Engineer: The starting design is a 74-residue minibinder with this sequence: NNYPDPSFEELIEVIKGIRALRRYIRERRASGEGTEADIRRAEEQLELLKALRRSKDTAEALAEALEEARRIVQ

Its target is an antirestriction protein from Pseudomonadota: MTLETDDTVTGQSILTTATRVPVNRRMQFLPRFLGHDMRAGEALVYDWMQALAPDYDGGYWEFYELSNGGFYMAPELGCETIRIRCPGNFYDATMSPDAAGIVATLYALNALVWKTRKAELRDLFDRLRDYAGDHAEGPKIFAAID

Predicted structure:
């Protein structure tokens, strides 16, 4: 009997994926998510990375689109790890530049919600946090934003 | 807009309050000092500030929460 045929298996959780935004799509990427707040939002990401990472010295940033409708930014630093120190907890450890970018983007989106009170920006925060649950360095990310 | 955005300064104060409460709880647990009631009060205030960090509330509610955090850690 092929009753159910394991159709219930199709209900299992599907991991959120991140896709790097190619150069030819970058121009419209941040406006699509942040609209009129794009300049403030982008600046907050860089400012939070500067505040969180004592050894950060600039770099090229990639944009990532999430399959759940969120996004994040992360620097290409040419190193495997960067130190992150958080102001609201005692996190002080190393993580990949990719994970650090997720942390900085989460801090920036939270600050942007405070500035704007826009529900859609809170949704973006929540989608990125959900992606962090699927990330290989999820535990570090969650500890840093706690 | 020529005036600095006070919302960011308020968020920073919430973050500082969270750190201060975490330090208080950690130190009291490590030393064995302080009643369980004092630690529970600090933990409850910590959760309130974390909720405020996520979503700004009224200026009055925020000010009251920050003042209570200061009283607890002093």
């Amino acid at each position: 009997m092929t009753l159910e045929t394991d159709d219930t298996v199709t209900g299992q959780s599907i991991l959120t994926t991140a896709t790097r935004v190619p150069v030819n799509r970058r121009m419209q990427f941040l406006p699509r998510f942040l609209g009129h707040d794009m300049r403030a939002g982008e600046a907050l990401v860089y400012d939070w990375m500067q505040a969180l990472a004592p050894d950060y010295d600039g770099g090229y940033w990639e944009f990532y689109e999430l399959s759940n409708g969120g996004f994040y930014m992360a620097p290409e630093l040419g190193c495997e790890t960067i130190r992150i120190r958080c102001p609201g907890n005692f996190y002080d450890a190393t993580m990949s530049p990719d994970a650090a970018g997720i942390v900085a983007t989460l801090y920036a989106l939270n600050a942007l919600v405070w500035k704007t009170r826009k529900a859609e920006l809170r949704d973006l925060f929540d989608r990125l946090r959900d992606y962090a649950g699927d990330h290989a360095e999820g535990p570090k990310i969650f500890a840093a934003i706690d | 807009n020529n005036y600095p955005d006070p919302s960011f300064e308020e968020l920073i104060e919430v973050i500082k309050g969270i750190r201060a409460l975490r330090r208080y709880i950690r130190e009291r647990r490590a030393s064995g000092e302080g009643t369980e009631a004092d630690i529970r009060r600090a933990e409850e205030q910590l959760e309130l500030l974390k909720a405020l960090r996520r979503s700004k509330d009224t200026a009055e509610a925020l000010a009251e929460a920050l003042e209570e955090a200061r009283r607890i850690v002093q």

How does the binder sit?

Analyst: All structures and binding outcomes here are predictions, with no measured affinities behind them. Along the binder's first helix, Phe8, Leu11, Ile12 and Leu15's starting counterpart, Ile15, cover a hydrophobic surface around target Trp48 and Trp114. Binder Arg19 and Arg22 reach the target loop from Cys86 to Phe90, while the second helix presents Lys50, Arg53 and Arg54 near target Asp146, Asn110 and Arg122. Each design is made from, and compared with, the best so far, which we call the template.

Engineer: Does the design with Leu11 to Asn and Ser55 to Glu gain or lose affinity?

Analyst: It is predicted to lose a great deal. Binder Leu11 rests against target Ala111 and Trp114, while Ser55, on the second helix, only grazes target Arg122. The edited binder cannot be placed reliably. A polar amide probably suits that hydrophobic patch poorly, though the glutamate may contribute.

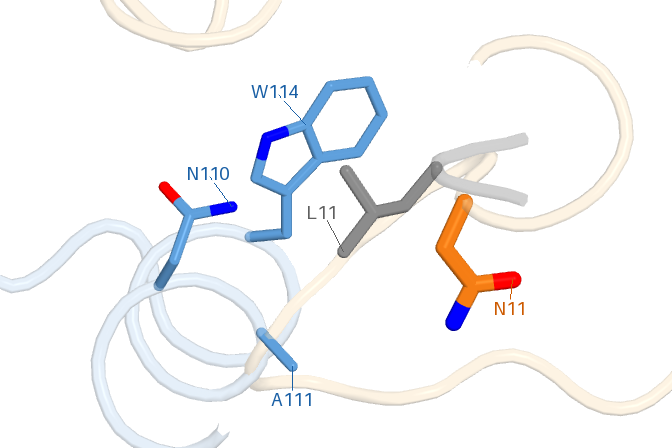
Binder Leu11 to Asn is overlaid on the template's pose, with the old side chain gray, the new one orange and target Asn110, Ala111 and Trp114 blue. The close-ups each come from a single predicted structure, whose polar contacts are dashed; only those that persist from model to model count as bonds in the text.

Engineer: Would you expect Asp5 to Arg with Arg53 to Ile to destabilise the complex?

Analyst: Yes, severe destabilisation is predicted, with no dependable arrangement. Asp5, in the binder's opening loop, forms a salt bridge with target Lys115, which arginine could repel. Binder Arg53 hydrogen-bonds to the backbone of target Asp146, something an isoleucine side chain cannot do. Either edit could be responsible.

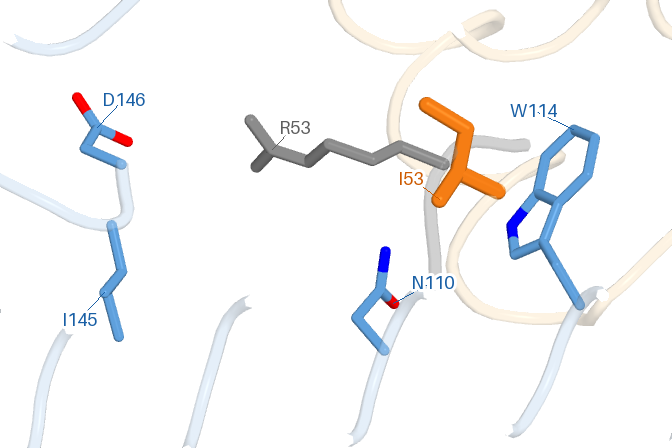
Binder Arg53 to Ile is overlaid on the template's pose beside target Asn110, Trp114, Ile145 and Asp146.

Engineer: True or false: Asp5 to Pro alone changes binding very little.

Analyst: False; predicted binding deteriorates sharply, and the binder's position becomes uncertain. Proline has no charge to pair with target Lys115, and it restricts the backbone. The cost may lie in the missing salt bridge, the loop's shape or both.

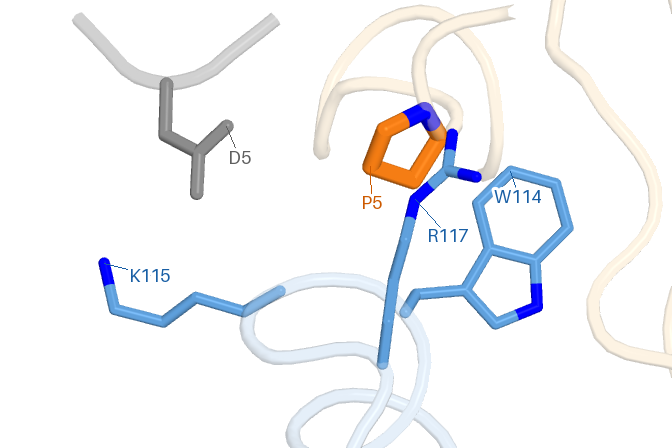
Binder Asp5 to Pro is overlaid on the template's pose near target Trp114, Lys115 and Arg117.

Engineer: Is binding preserved with Arg54 to Val?

Analyst: No, it is predicted to be greatly reduced. Binder Arg54 lies against target Arg122 and pairs with Asp126, despite the positive charges of target Arg122 and Arg129. No reliable complex emerges with valine, which is probably too short to replace those contacts and is less comfortable in a helix.

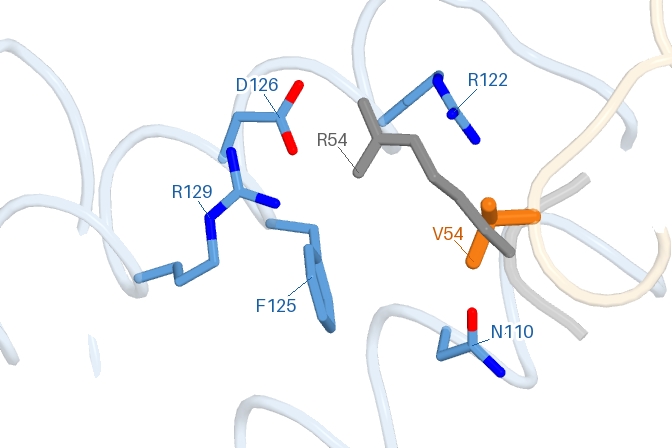
Binder Arg54 to Val is overlaid on the template's pose near target Arg122, Phe125, Asp126 and Arg129.

Engineer: Would Asp5 to Gln with Ile12 to Tyr be a gain or a loss?

Analyst: A large predicted loss, leaving the docking unresolved. Glutamine stays polar but gives up the charge facing target Lys115. Tyrosine may crowd target Trp48, where binder Ile12 sits. The two effects cannot be separated.

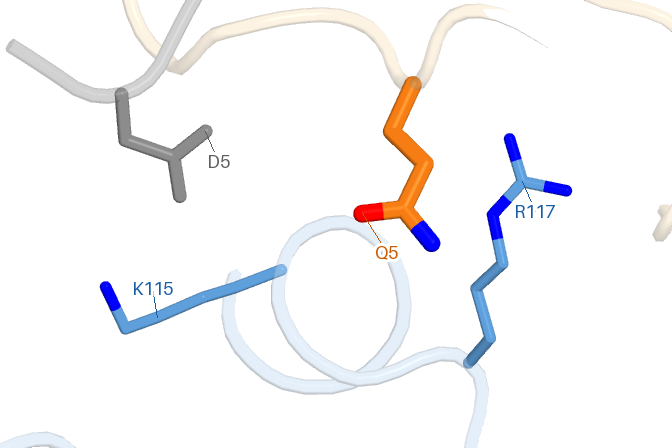
Binder Asp5 to Gln is overlaid on the template's pose near target Lys115 and Arg117.

Engineer: Tell me whether Arg19 to Val with Arg22 to Asn gains or loses affinity.

Analyst: Computed affinity falls steeply, and no trustworthy placement remains. Binder Arg19 hydrogen-bonds to the target backbone at Cys86 and Asn89. Binder Arg22 does so at Gly88 and Asp146, also forming a salt bridge with the latter. The shorter, neutral replacements probably cannot span this network.

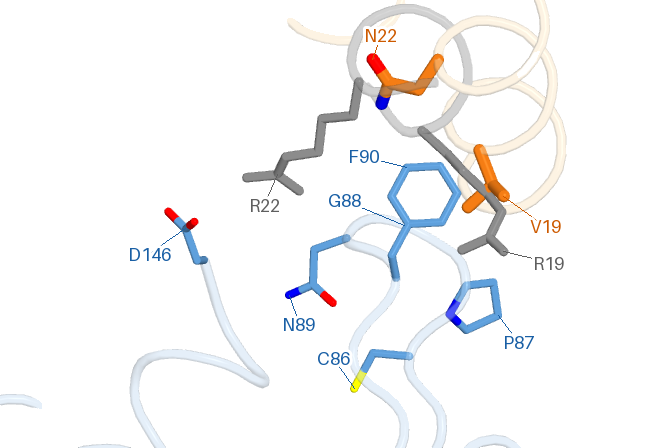
Binder Arg19 to Val and Arg22 to Asn appear with target Cys86 through Phe90 and Asp146.

Engineer: Would you expect Val14 to Ile to destabilise the complex?

Analyst: Yes, it is predicted to be far less stable. Binder Val14, on the first helix, touches target Trp114. Isoleucine adds just one carbon, so the space may be tight, but without a credible structure the contacts do not explain so large an effect.

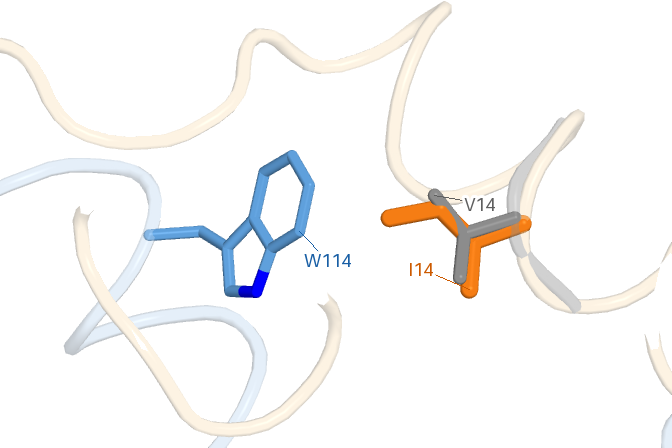
Binder Val14 to Ile is overlaid on the template's pose beside target Trp114.

Engineer: True or false: Leu52 to Met changes binding very little.

Analyst: False; modelled binding improves. Leu52, on the binder's second helix, only brushes target Trp114, whereas Met52 makes a backbone hydrogen bond to it. The methionine side chain does not form that bond, so its flexibility may help indirectly by letting the helix settle. Met52 joins the template.

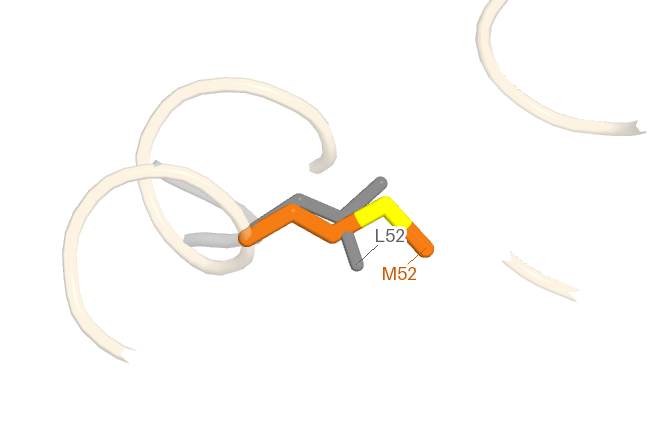
Binder Leu52 to Met is shown with no target residue close enough to draw.

Engineer: Is binding preserved with Asp5 to Tyr and Lys56 to Tyr?

Analyst: No, it is expected to be much weaker. Binder Tyr5 loses the salt bridge to target Lys115 and finds no lasting partner. In the loop after the second helix, Tyr56 keeps target Trp114 but leaves Arg117. Binder Met52 also loses its hydrogen bond, and Ile12 its contact with target Trp48. These losses seem to outweigh any relief of repulsion from target Arg117.

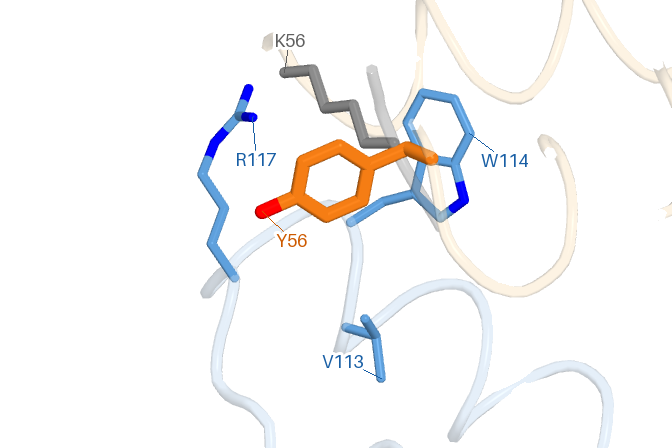
Binder Lys56 to Tyr appears with target Val113, Trp114 and Arg117.

Engineer: Would Met52 to Ile with Arg54 to Trp be a gain or a loss?

Analyst: A heavy loss in predicted binding. Binder Trp54 reaches target Asn110, Phe125 and Ile145 but gives up the Asp126 salt bridge. Binder Ile52 touches target Trp114 without the hydrogen bond, and binder Arg19 loses its bond to target Cys86. New packing does not guarantee a better design, and neither edit can be blamed separately.

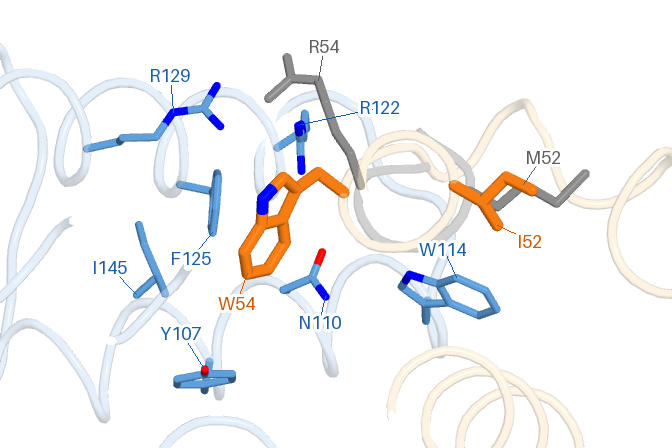
Binder Arg54 to Trp and Met52 to Ile appear with target Asn110, Trp114, Arg122, Phe125 and Ile145.

Engineer: Does Ile15 to Leu with Thr58 to Ser gain or lose affinity?

Analyst: It gains predicted affinity. Binder Leu15 keeps target Trp48 and Pro87 and adds Gly88, while binder loop position 58 has no persistent contact either way. Nearby, binder Phe8 gains target Asp47, and target Trp114 meets binder Ser7 while parting from Val14. Leucine's different branching may seat the helix better, although its effect is not isolated. Both edits enter the template.

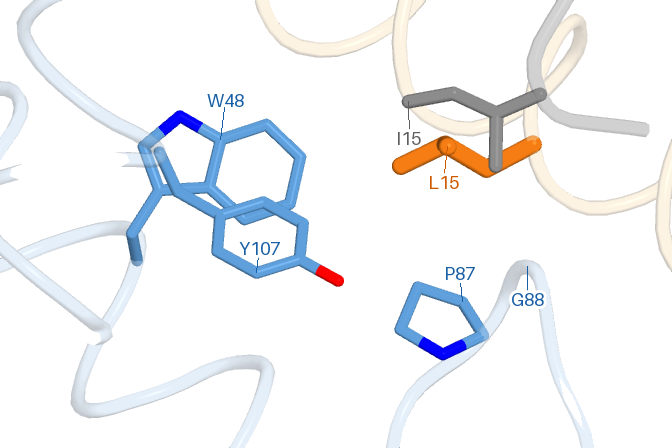
Binder Ile15 to Leu appears with target Trp48, Pro87, Gly88 and Tyr107.

Engineer: Would Phe8 to Ile with Arg26 to Glu destabilise the complex?

Analyst: Yes, markedly so in the prediction, which finds no convincing fit. Binder Phe8 covers target Leu44, Asp47 and Trp48, and binder Arg26 lies against target Phe90. Shortening both side chains, and reversing one's charge, may loosen both ends of the first helix.

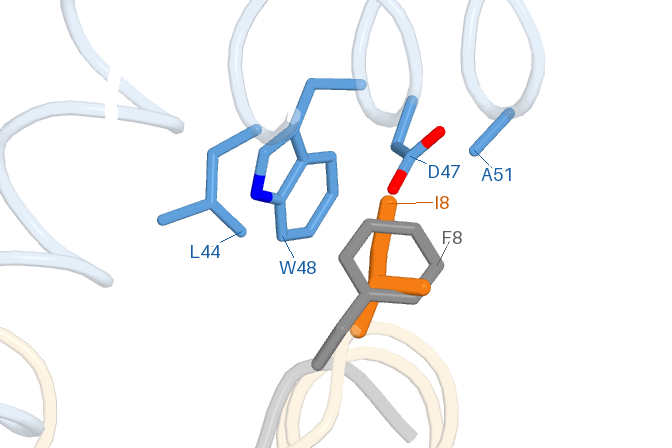
Binder Phe8 to Ile appears with target Leu44, Asp47, Trp48 and Ala51.

Engineer: True or false: Leu11 to Phe with Lys56 to Leu changes binding very little.

Analyst: False; computed binding deteriorates badly. Binder Phe11 keeps target Trp48, Ala111 and Trp114 and adds Asn110, while binder position 56 moves from target Trp114 to Val113, Arg117 and Ala119. Among other shifts, binder Met52 loses its hydrogen bond. The larger ring may disturb the fit, but the contacts give no clear cause.

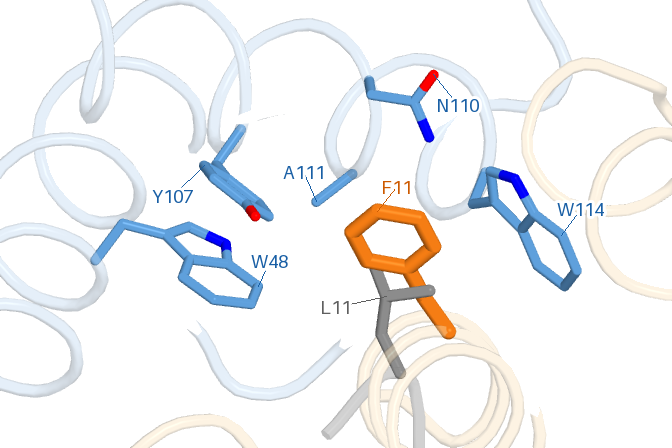
Binder Leu11 to Phe appears with target Trp48, Asn110, Ala111 and Trp114.

Engineer: Is binding preserved with Arg53 to Phe and Arg54 to Trp?

Analyst: Preserved and improved, the prediction says. Binder Phe53 keeps a backbone hydrogen bond to target Asn110, adds one to Trp114 and lies against Tyr107. In this template, binder Arg54 merely sits near the like-charged target Arg122. Tryptophan instead fits against target Tyr107, Asn110, Phe125 and Ile145, hydrogen-bonding to the Ile145 backbone. Meanwhile, binder Asp5 switches its salt bridge from target Lys115 to Arg117.

The rings plausibly suit this largely hydrophobic patch. Since Trp54 fares poorly alongside Ile52 in an earlier design, its neighbours probably matter. Both edits are carried forward.

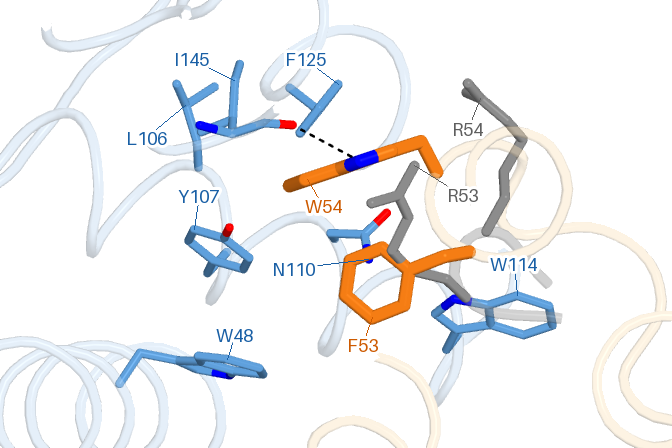
Binder Arg53 to Phe and Arg54 to Trp appear with target Tyr107, Asn110, Trp114, Phe125 and Ile145.

Engineer: Would Pro6 to Leu with Phe8 to Ile be a gain or a loss?

Analyst: A large computed loss. Leu6, in the binder's opening loop, touches target Trp114 as proline does, but binder Asp5 loses its hold on target Trp114 and Arg117. Binder Ile8 keeps target Asp47 and Trp48 but misses Leu44. A looser loop and reduced packing could both contribute.

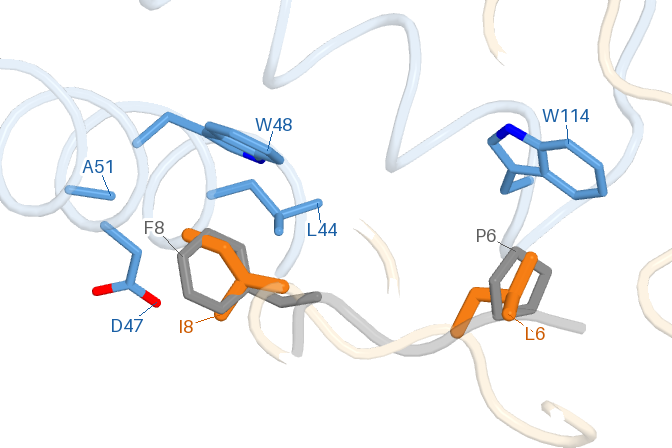
Binder Pro6 to Leu and Phe8 to Ile appear with target Leu44, Asp47, Trp48 and Trp114.

Engineer: Tell me whether Phe8 to Ile alone gains or loses affinity.

Analyst: It loses predicted affinity, though less than the paired edits do. Binder Ile8 again misses target Leu44, but the salt bridge from binder Asp5 to target Arg117 survives. The comparison suggests that Leu6 adds a cost, perhaps because proline holds the loop in shape.

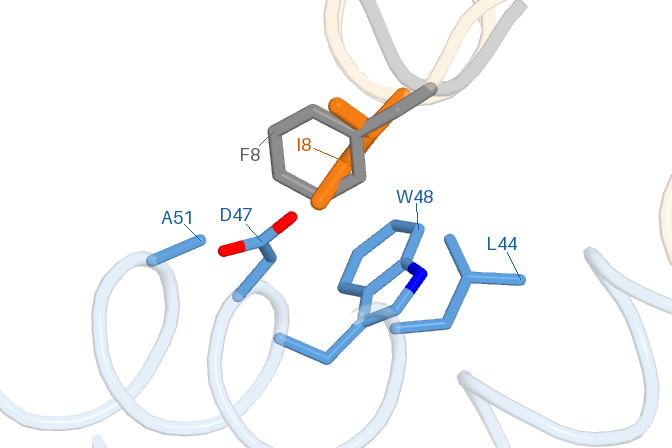
Binder Phe8 to Ile is shown beside target Leu44, Asp47, Trp48 and Ala51.

Engineer: Would you expect Phe8 to Pro to destabilise the complex?

Analyst: No, predicted stability stays about the same. Binder Pro8 retains target Leu44 while giving up Asp47 and Trp48, and binder Leu11 also parts from Trp48. With isoleucine showing the opposite pattern, reaching Leu44 may matter more than having an aromatic ring. Proline is also often tolerated near the start of a helix. The template keeps Phe8.

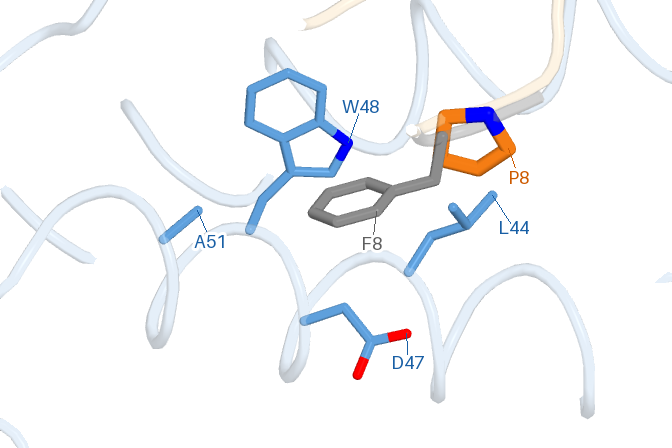
Binder Phe8 to Pro appears with target Leu44, Asp47, Trp48 and Ala51.

Engineer: True or false: Pro6 to Phe with Trp54 to Arg changes binding very little.

Analyst: False; modelled binding drops steeply, with no well-defined complex. The edits remove the binder's ring from target Tyr107, Phe125 and Ile145 and its rigid proline from beside target Trp114. Lost packing and renewed positive charge near target Arg122 are plausible causes, as is a changed loop.

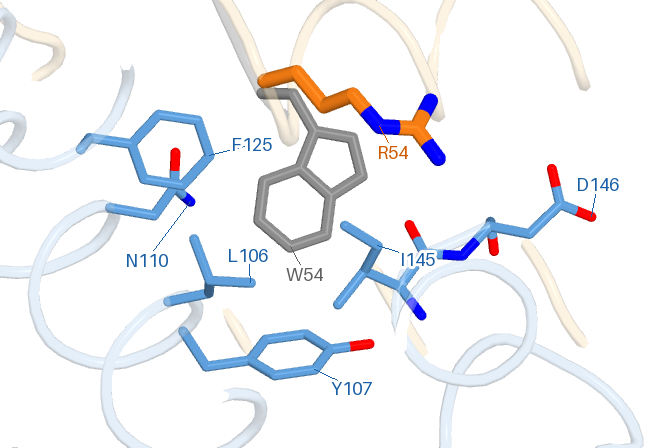
Binder Trp54 to Arg is overlaid on the template's pose near target Tyr107, Asn110, Phe125 and Ile145.

Engineer: Is binding preserved with Phe8 to Met and Leu15 to Phe?

Analyst: No, it is predicted to be far weaker. Binder Met8, like isoleucine, keeps target Asp47 and Trp48 but loses Leu44. Binder Phe15 meets the same target residues as leucine: Trp48, Pro87, Gly88 and Tyr107. Its extra bulk finds no new partner and may crowd the site, but each edit's share is unknown.

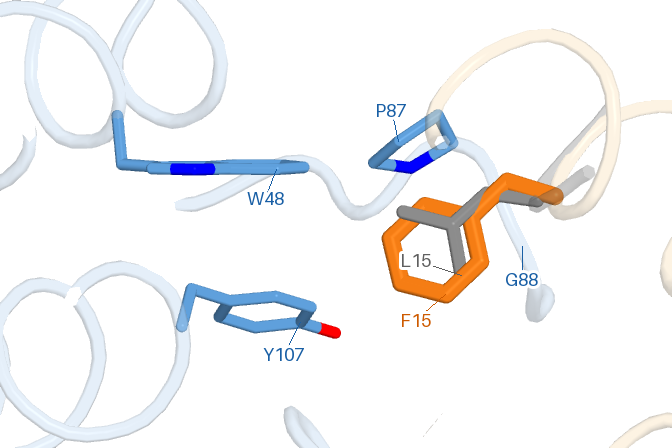
Binder Leu15 to Phe appears with target Trp48, Pro87, Gly88 and Tyr107.

Engineer: Which design is best overall?

Analyst: The template carrying Ile15 to Leu, Leu52 to Met, Arg53 to Phe, Arg54 to Trp and Thr58 to Ser. It is predicted to bind far better than the start, with a confidently modelled interface.

Its sequence is: NNYPDPSFEELIEVLKGIRALRRYIRERRASGEGTEADIRRAEEQLELLKAMFWSKDSAEALAEALEEARRIVQ

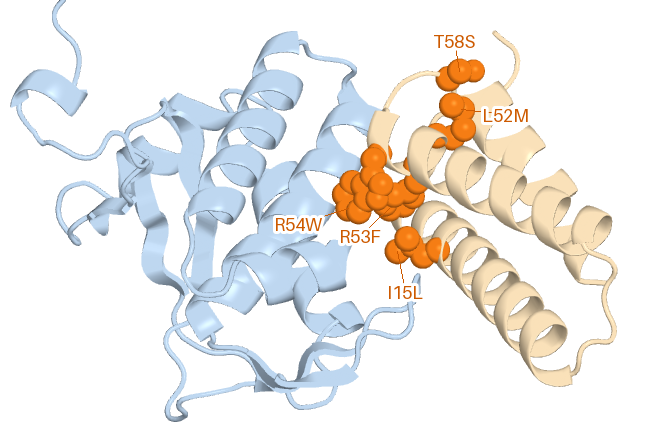
The whole final complex shows the target in pale blue, the binder in pale orange and the side chains that differ from the start as orange spheres.

Engineer: What does this target want from a binder?

Analyst: The predictions favor closely fitted hydrophobic side chains around target Trp48 and Trp114: binder Leu11, Ile12 and Leu15, with Phe or Pro at position 8 reaching target Leu44. On the second helix, they favor flexible Met52 with the aromatic pair Phe53 and Trp54, whose rings cover target Tyr107, Phe125 and Ile145.

Around that core, they favor keeping binder Arg19 and Arg22 for the target loop's backbone, Arg22 and Lys50 for target Asp146, and an acidic Asp5, beside rigid Pro6, for target Lys115 or Arg117. Binder Lys56 contributes a long side chain running past target Trp114.

The single edits argue against Pro5, Ile8, Ile14 and Val54 in the binder. Less certainly, because those edits come in pairs, the predictions also disfavor a polar residue at position 11, larger rings at 11, 12 or 15, and shortening the arginines at 19 and 22.